The target is the CoA-binding protein of Veillonella montpellierensis.

Target sequence: MTIEEALKKDVVWAVLGATPKENKFGFKLYKRLKSYGYEVYPVNPNAEQVDGDICYSTLTDIPKVVDIVNVVVPEQVGVAAMSECEKLGISTVWLQPGADTDAVINAAKERNINVIIDCVLVQLP

Starting nanobody, numbered sequentially along the chain: QVKLEESGGGLVQAGGSLRLSCAASGRTSSFPFMGWFRQTPGKERELVAAISLSNGRPHYADSVKGRFTISRDNAKSTVYLQMNSLKPEDTAVYYCAAIEDWATDDYWGPGTQVTVSS

In silico complex, binder last:
């Protein structure tokens, strides 16, 4: 899946690392996708809501089929998420700046998960 | 505590160049990401450029691609923004930011003014 295909309006997103803290990158990413009209679900085990929306503890808890996971979490969490993506049949991840370590990229590639390395805030100004 | 300090701002004519520096001081830590944001009065801060500190991969806003270059010197805990072919619309306060942990607070500098005259 290319960046162009990922940005089609019928694509369903999750933001792994979304947060209710408005000054944080994870909030800005979630809100930007939502403001452009994407179907997007926030995932953070430490939050009940993000931008007034129900926040899910895990990718598995999302009640919809997710096409792309936007990854904005520490390396260890990012690596673990690749196993969860594999189990759920999520075959594309979008690694934000700083989440794109070799360990996360390799964990995705080992599981035949397509990796996009880019920034949503750049692509959706 | 980590402290960010910007320098290199100032007044420059359109078509000119400036180089911003952001020095991090305090405990030595490995930030996943550092970047430059800018803000004009009455608007939200916008991302200008970001760099992944693990691999040096840069990211740029479309409005600055080909004109601005972000770089790092990990030994000095410093990130640079080379701004070439400056335009009046680049006039803003430029803020350096660093993320230590996705779950904790971000660090911001006090900002440096860049003014581009026609």
């Amino acid at each position: 899946m290319t960046i162009e295909e990922a940005l089609k309006k019928d694509v369903v997103w999750a933001v792994l690392g979304a947060t209710p803290k408005e000054n944080k990158f994870g909030f800005k990413l979630y809100k930007r996708l939502k403001s452009y009209g994407y179907e997007v679900y926030p995932v953070n085990p430490n939050a009940e809501q993000v931008d007034g929306d129900i926040c899910y503890s895990t990718l598995t808890d999302i009640p919809k089929v997710v096409d792309i996971v936007n990854v904005v979490v520490p390396e260890q969490v990012g690596v673990a998420a690749m196993s969860e993506c594999e189990k759920l049949g999520i075959s594309t991840v979008w690694l934000q700046p700083g989440a794109d370590t070799d360990a996360v990229i390799n964990a995705a590639k080992e599981r035949n998960i397509n990796v996009i390395i880019d920034c949503v805030l750049v692509q959706l100004p | 505590q980590v402290k960010l300090e910007e320098s290199g701002g100032g007044l420059v004519q359109a078509g000119g160049s400036l180089r911003l520096s952001c020095a991090a001081s305090g405990r030595t830590s490995s930030f996943p990401f550092m970047g430059w944001f800018r803000q004009t009065p009455g608007k939200e801060r916008e991302l200008v450029a970001a760099i992944s500190l693990s691999n040096g991969r840069p990211h740029y806003a479309d409005s600055v691609k080909g004109r601005f270059t972000i770089s790092r010197d990990n030994a000095k805990s410093t990130v640079y923004l080379q701004m070439n072919s400056l335009k009046p619309e680049d006039t803003a306060v430029y803020y350096c930011a660093a993320i230590e942990d996705w779950a904790t607070d971000d660090y911001w500098g006090p900002g440096t003014q860049v003014t581009v005259s026609s």

All structures and binding outcomes here are predictions from computer-generated interfaces, not measurements.

## Mutant 1: p.Glu100Val

The substitution p.Glu100Val replaces a glutamate in the binder's CDR3 that has no stable contact with the target. Predicted affinity improves greatly over the starting design, and valine is carried forward. Val100 makes no stable contact either, although binder Asp106 now rests against target Phe25. The benefit may be indirect, with the β-branched valine helping to shape the loop.

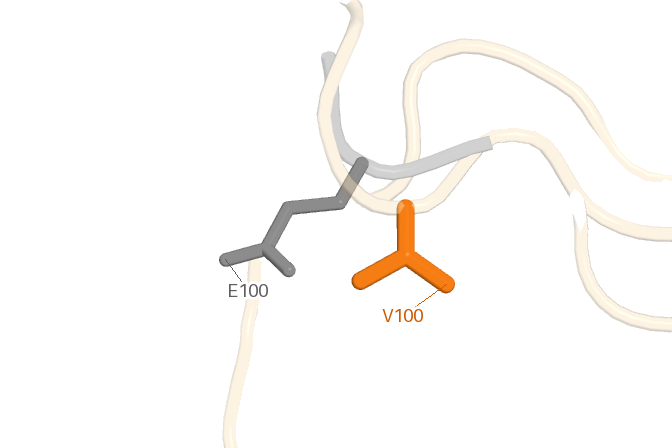
The site of p.Glu100Val, with the old side chain gray and the new one orange; target residues, blue in other close-ups, are too distant to be drawn. Dashes in these pictures mark polar contacts in a single prediction; the discussion ignores those that don't recur across predictions.

## Mutant 2: p.Asn55Trp and p.Ile99Arg

Binder Asn55, in CDR2, hydrogen-bonds to the backbone and side chain of target Asp100, while Ile99, in CDR3, lies against target Phe25. With p.Asn55Trp and p.Ile99Arg, predicted binding weakens sharply, and both are discarded. No reliable pose emerges. Bulk at a polar site or charge beside an aromatic ring could each be responsible.

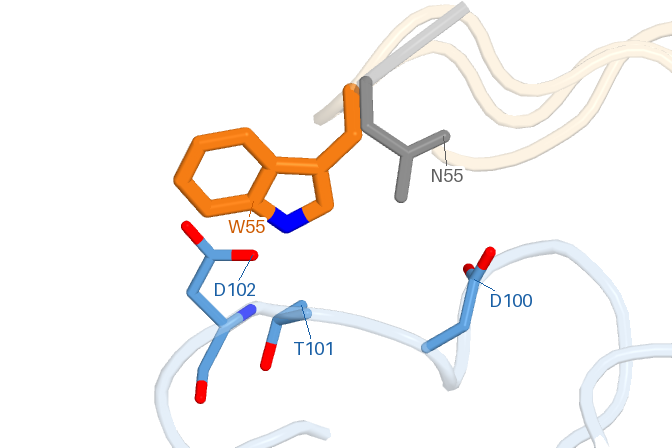
The substitution p.Asn55Trp with target Asp100, Thr101 and Asp102.

## Mutant 3: p.Ser52Ala and p.Asp105Phe

In CDR2, Ser52 touches target Pro97 and hydrogen-bonds to target Asp100 and the Gly98 backbone; in CDR3, Asp105 meets target Asn23. Carrying p.Ser52Ala and p.Asp105Phe, the nanobody is probably a much weaker binder than the best design so far, which stands. The complex cannot be modelled with confidence. Loss of the serine hydroxyl is a plausible cause, though the phenylalanine may contribute.

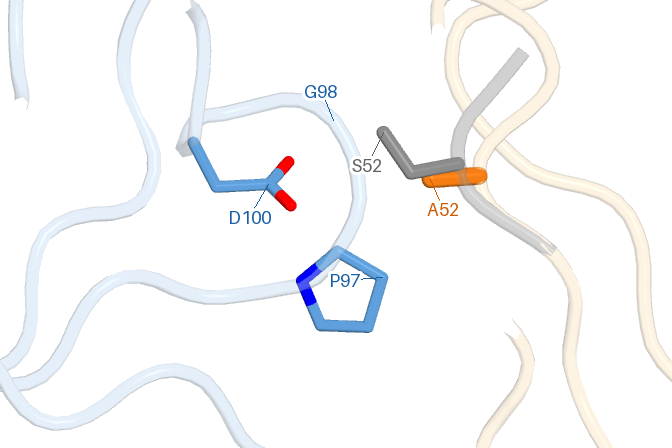
The substitution p.Ser52Ala with target Pro97, Gly98 and Asp100.

## Mutant 4: p.Trp102Phe and p.Asp106Met

In CDR3, Trp102 covers target Val72, Val73, Pro74 and Gly98, and its backbone bonds to target Lys24. Binder Asp106 forms a salt bridge with that lysine and contacts target Phe25. Together, p.Trp102Phe and p.Asp106Met likely favor complex formation, and both are kept.

Phe102 covers the same patch and adds target Phe25 and Ala99, while Met106 makes backbone hydrogen bonds with target Asn23 and leans on Lys28. Binder Ala103 takes over backbone bonding to Lys24 from positions 102 and 104, and binder Phe37 leaves Phe25. The smaller ring may fit this nonpolar patch better, and the new bonds may offset the lost salt bridge.

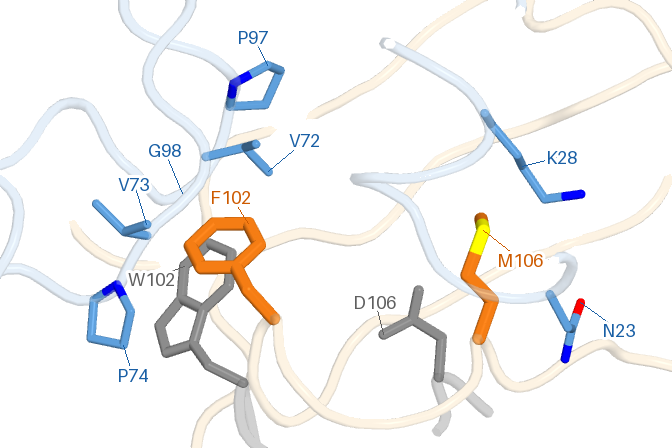
The substitutions p.Trp102Phe and p.Asp106Met with target residues including Asn23, Lys28, Val72, Val73 and Pro74.

## Mutant 5: p.Asn55Ala and p.Asp105Arg

Binder Asn55 still bonds to target Asp100, and binder Asp105 adjoins target Asn23. When placed in the best design so far, p.Asn55Ala and p.Asp105Arg shift predicted binding very unfavorably, and neither is kept. The pose is uncertain. Alanine cannot make the amide's hydrogen bonds, and arginine may be repelled by target Lys24.

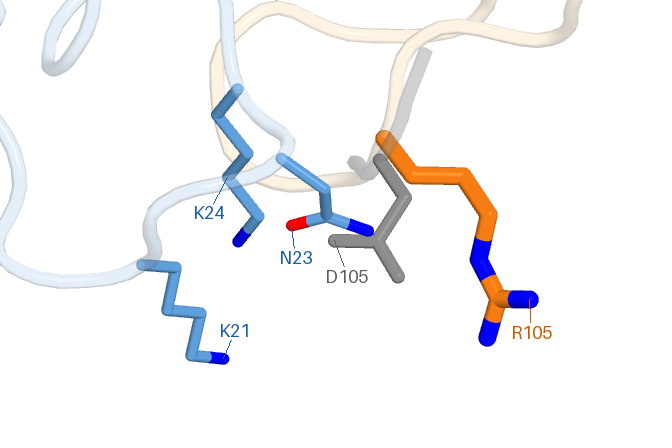
The substitution p.Asp105Arg with target Lys21, Asn23 and Lys24.

## Mutant 6: p.Phe33Met and p.Ala103Asp

Phe33, in CDR1, sits against target Phe25 and Pro97, and the backbone of binder Ala103 bonds to target Lys24. After p.Phe33Met and p.Ala103Asp, computed affinity is improved over the best design so far, and both are adopted. The new residues keep the same partners, so contacts do not explain the gain. Flexible methionine may fit more comfortably, or aspartate may complement the lysine's charge.

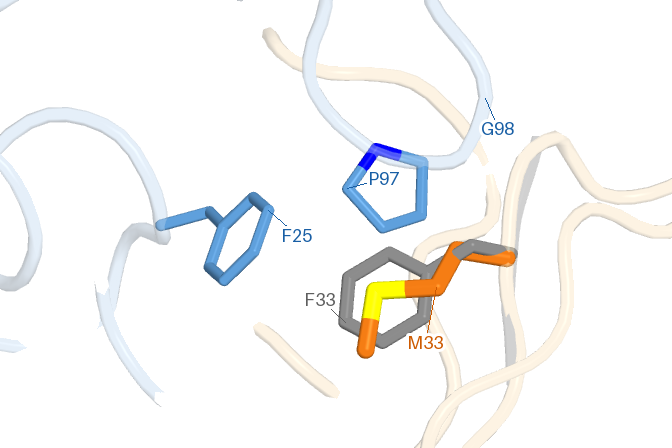
The substitution p.Phe33Met with target Phe25, Pro97 and Gly98.

## Mutant 7: p.Ala50Asn and p.Phe102His

Ala50, in CDR2, only grazes target Pro97, whereas binder Phe102 occupies the patch around target Val72 and Val73. With p.Ala50Asn and p.Phe102His, modelled binding is far weaker, and the pair is dropped. No dependable pose is found. Both substitutions add polarity near nonpolar surface, where shedding water may cost more than it returns.

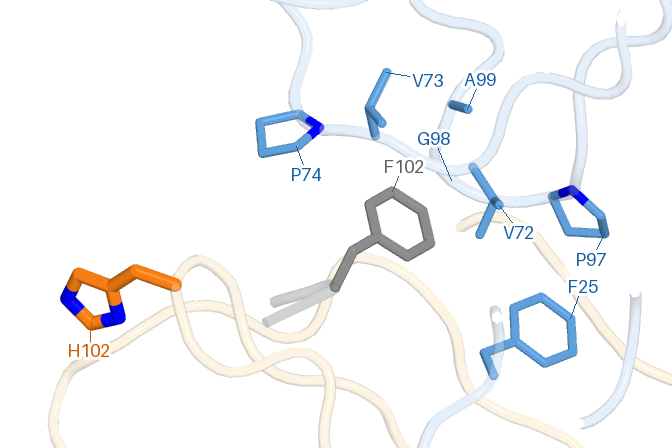
The substitution p.Phe102His, laid onto the earlier design's pose, with target residues including Phe25, Val72, Val73 and Pro74.

## Mutant 8: p.Ser52Thr and p.Thr104Val

Binder Ser52 bonds to target Gly98 and Asp100, and Thr104, in CDR3, brushes target Lys24. The pair p.Ser52Thr and p.Thr104Val likely disfavors complex formation and is not retained.

Val104 remains peripheral. Thr52 preserves both hydrogen bonds but presses on Gly98 and Asp100 in place of target Pro97. Among other shifts, binder Asn55 trades a bond to Asp100 for one to target Asp102, and binder Met33 loses target Phe25. The added methyl group may be displacing a closely fitted CDR2.

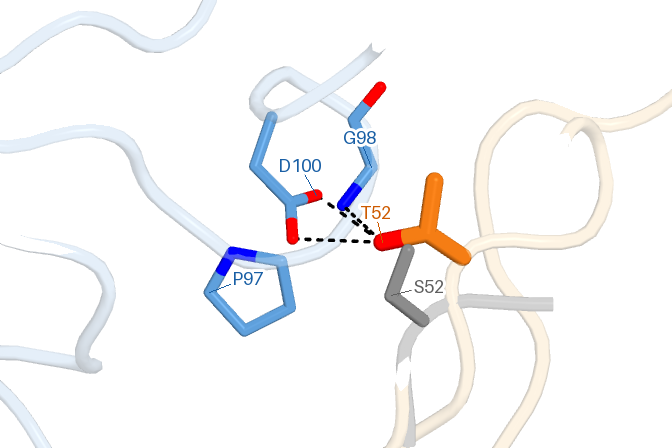
The substitution p.Ser52Thr with target Pro97, Gly98 and Asp100.

## Mutant 9: p.Ser52Trp and p.Asn55Thr

Binder Ser52 and Asn55 both hydrogen-bond to target Asp100. Carrying p.Ser52Trp and p.Asn55Thr, the nanobody is expected to bind far more weakly than the best design so far, which is unchanged. It cannot be placed reliably on the target. An indole probably exceeds the space available to serine, although the threonine's effect cannot be separated.

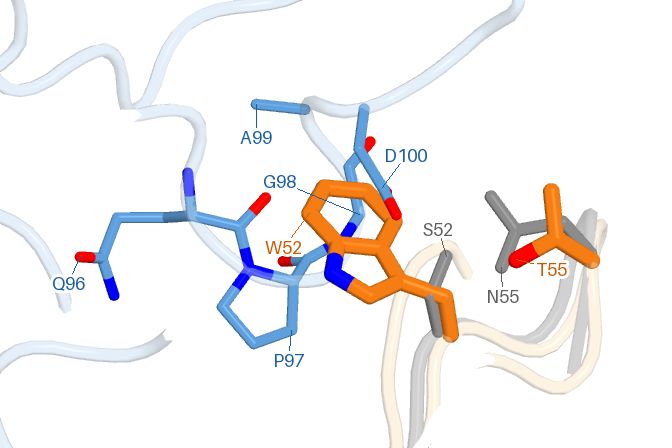
The substitutions p.Ser52Trp and p.Asn55Thr, laid onto the earlier design's pose, with target Gln96 through Asp100.

## Mutant 10: p.Pro32Ile and p.Asn55Ser

Pro32, in CDR1, contacts target Gly98, and binder Asn55 holds the backbone and side chain of target Asp100. Introduced into the best design so far, p.Pro32Ile and p.Asn55Ser shift predicted binding favorably and are carried forward.

Ile32 still meets Gly98, and Ser55 keeps the side-chain bond to Asp100. Binder Ser54 now lies against Gly98 and bonds to its backbone, while binder Phe102 loses target Pro74. Either substitution might let CDR2 settle closer to Gly98.

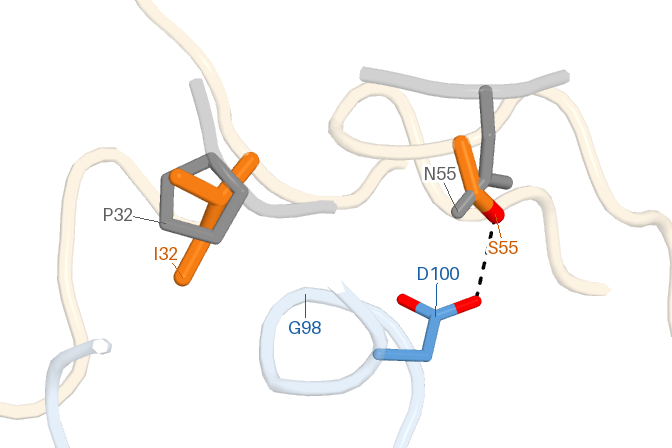
The substitutions p.Pro32Ile and p.Asn55Ser with target Gly98 and Asp100.

## Mutant 11: p.Ile99Phe and p.Asp103Phe

Binder Ile99 touches target Phe25, and the backbone of binder Asp103 bonds to target Lys24. Predicted affinity after p.Ile99Phe and p.Asp103Phe is diminished, and the best design so far stands. Both contacts survive and Phe103 reaches target Pro74, but binder Met106 loses Phe25. Crowding around Phe25, or removal of a negative charge near Lys24, may outweigh the added contact.

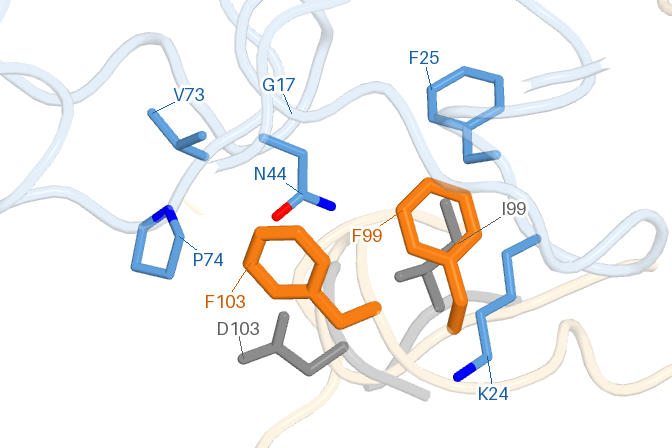
The substitutions p.Asp103Phe and p.Ile99Phe with target residues including Lys24, Phe25 and Pro74.

## Mutant 12: p.Ile99Val and p.Thr104Ser

Two CDR3 side chains are shortened: Ile99, against target Phe25, and Thr104, at the edge of target Lys24. With p.Ile99Val and p.Thr104Ser, predicted binding holds about steady, and the earlier residues stay. Val99 has no persistent target contact, and Ser104 only skims Lys24. The contact between Ile99 and Phe25 therefore seems dispensable.

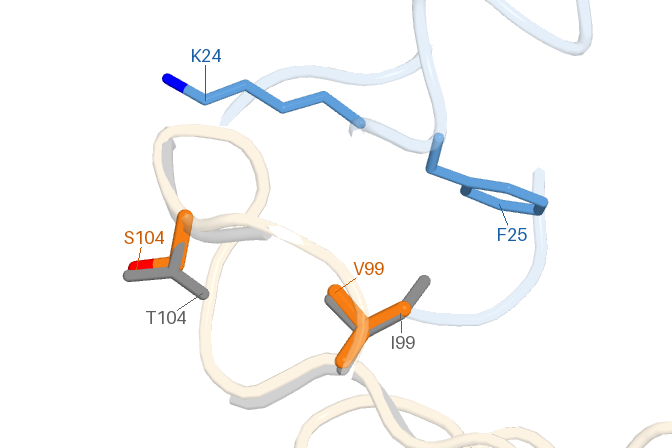
The substitutions p.Ile99Val and p.Thr104Ser with target Lys24 and Phe25.

## Mutant 13: p.Ser52Pro and p.Asp105Glu

Binder Ser52 engages target Pro97, Gly98 and Asp100, while binder Asp105 touches target Asn23. Carrying p.Ser52Pro and p.Asp105Glu, the nanobody is predicted to be a much weaker binder, and both are rejected.

Pro52 retains only Pro97, and binder Ile32 and Ser54 lose Gly98. Glu105 hydrogen-bonds to Asn23, as do binder Met106 and Trp108. These gains apparently cannot compensate for the disrupted network around Gly98.

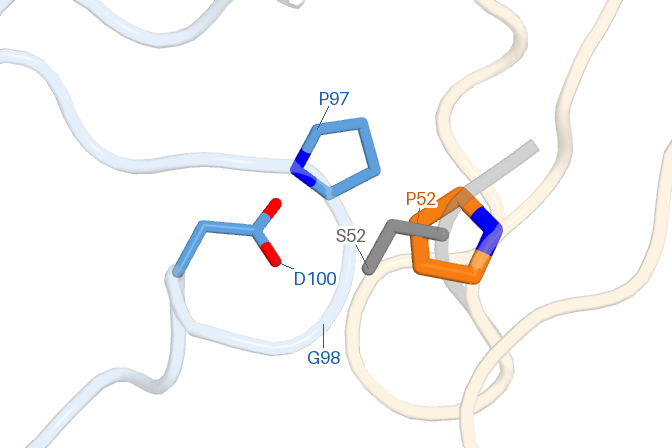
The substitution p.Ser52Pro with target Pro97, Gly98 and Asp100.

## Mutant 14: p.Arg57Asn and p.Phe102Tyr

Arg57, in CDR2, forms a salt bridge with target Asp100, bonds to its backbone and lies along target Ile117; binder Phe102 covers the nonpolar patch. In combination, p.Arg57Asn and p.Phe102Tyr likely disfavor complex formation and are set aside. Asn57 offers only a hydrogen bond to Asp100, and Tyr102 scarcely reaches target Lys24 and Pro74. Either the lost charge pair or a hydroxyl unsuited to the patch could account for this.

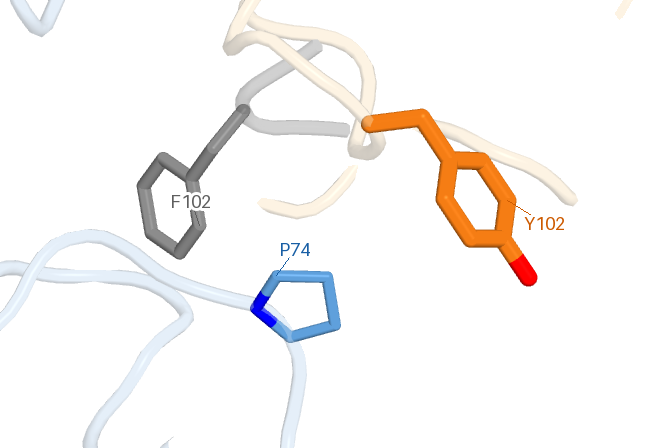
The substitution p.Phe102Tyr with target Pro74, the old binder laid onto the new pose.

## Mutant 15: p.Ser54Tyr and p.Ile99Phe

Ser54, in CDR2, bonds to the backbone of target Gly98, and binder Ile99 meets target Phe25. Placed in the best design so far, p.Ser54Tyr and p.Ile99Phe cause a large unfavorable shift in computed binding and are dropped. Tyr54 leaves Gly98 for target Thr101, while Phe99 keeps Phe25. The decline exceeds that of mutant 11, which also carries Phe99, suggesting that losing the small serine adds a cost.

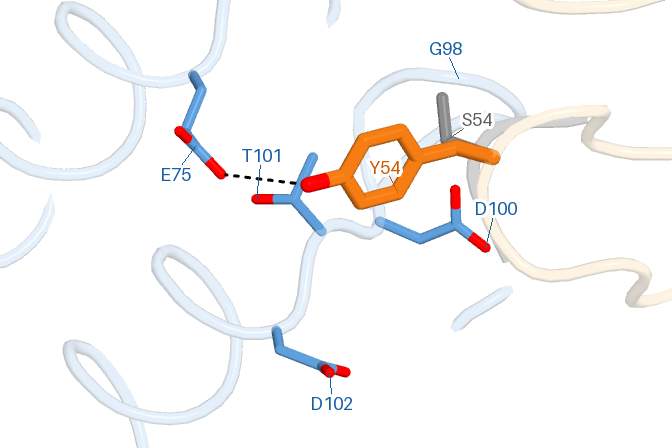
The substitution p.Ser54Tyr with target Glu75, Gly98, Asp100, Thr101 and Asp102.

## Mutant 16: p.Ser52His and p.Ser54Leu

Binder Ser52 and Ser54 share the backbone of target Gly98 as a hydrogen-bonding partner. Expected affinity after p.Ser52His and p.Ser54Leu is greatly diminished, so both serines remain. Without a trustworthy pose the new contacts are unknown, but larger side chains probably prevent a close approach to the glycine.

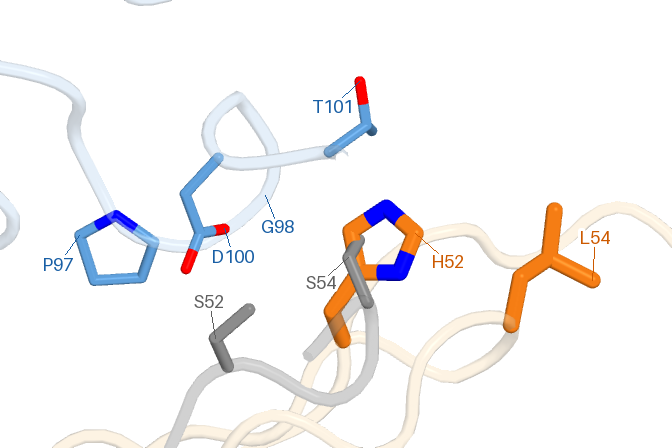
The substitutions p.Ser52His and p.Ser54Leu with target Pro97, Gly98, Asp100 and Thr101.

## Mutant 17: p.His59Val and p.Asp105Ser

His59, in CDR2, rests on target Pro97, Ile117 and Asp118, and binder Asp105 on target Asn23. With p.His59Val and p.Asp105Ser, modelled binding is essentially unchanged, and neither is adopted.

Val59 exchanges Ile117 for target Val122, and Ser105 just reaches target Lys24. Binder Asp103 gains a salt bridge to Lys24 and binder Thr104 bonds to the backbone of target Phe25, but binder Phe102 loses Phe25, Val72 and Val73. These gains and losses may cancel.

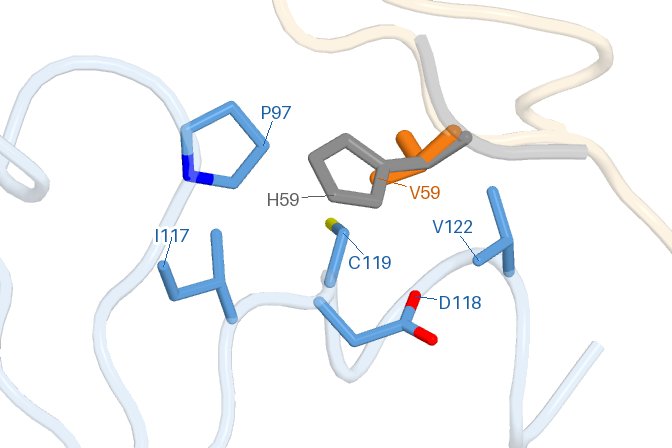
The substitution p.His59Val with target Pro97, Ile117, Asp118, Cys119 and Val122.

## Mutant 18: p.Ser52Tyr and p.His59Phe

Binder Ser52 and His59 both touch target Pro97, with the serine also bonding to target Gly98 and Asp100. The pair p.Ser52Tyr and p.His59Phe is predicted to disfavor complex formation strongly and is discarded. The binding mode is unresolved. Tyrosine at position 52 is the likelier cause, given the other results there, though Phe59 may contribute.

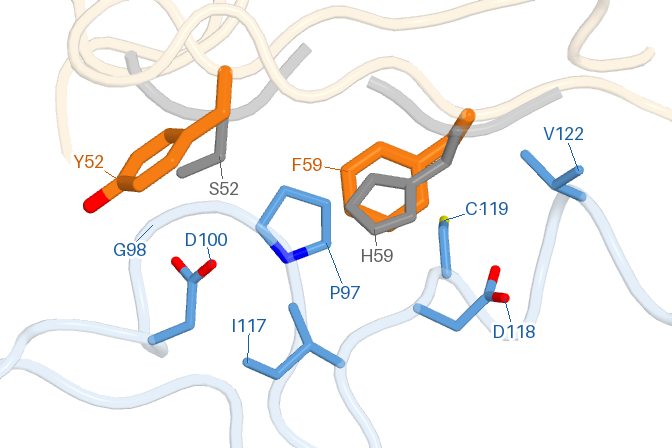
The substitutions p.His59Phe and p.Ser52Tyr with target residues including Pro97, Gly98, Asp100 and Ile117.

## The resulting design and the target's preferences

The best design overall is mutant 10, predicted to bind far better than the starting nanobody through a confidently modelled interface. It carries p.Pro32Ile, p.Phe33Met, p.Asn55Ser, p.Glu100Val, p.Trp102Phe, p.Ala103Asp and p.Asp106Met.

Final sequence: QVKLEESGGGLVQAGGSLRLSCAASGRTSSFIMMGWFRQTPGKERELVAAISLSSGRPHYADSVKGRFTISRDNAKSTVYLQMNSLKPEDTAVYYCAAIVDFDTDMYWGPGTQVTVSS

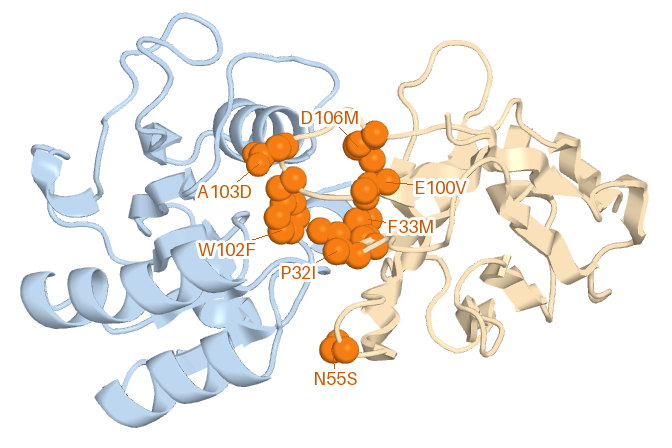
The final complex, with the target pale blue, the binder pale orange and side chains that differ from the start as orange spheres.

The predictions favor small hydrogen-bonding side chains facing target Gly98 and Asp100, supplied by binder Ser52, Ser54 and Ser55, with Arg57 providing a complementary charge. Ser52 has the strongest support: every mutant replacing it fares worse, and the one retaining a small hydroxyl-bearing residue suffers least. Nonpolar Ile32 and Met33 of the binder cover target Gly98, Pro97 and Phe25, while framework Glu46 and Leu47 meet the target's C-terminal end.

In CDR3, the predictions favor phenylalanine at 102 for the patch formed by target Phe25, Val72 and Val73, with Asp103 and Met106 presenting their backbones to target Lys24 and Asn23. Valine is preferred to glutamate at binder position 100 despite lacking a stable contact. This is the only substitution tested alone, so the other preferences are inferred from pairs.

Binder positions 59, 99, 104 and 105 appear to tolerate smaller residues. The predictions argue against bulky residues at 52, 54 and 55, loss of hydrogen bonding at those positions, polar rings such as histidine or tyrosine at 102, and arginine or phenylalanine at 99 or 105.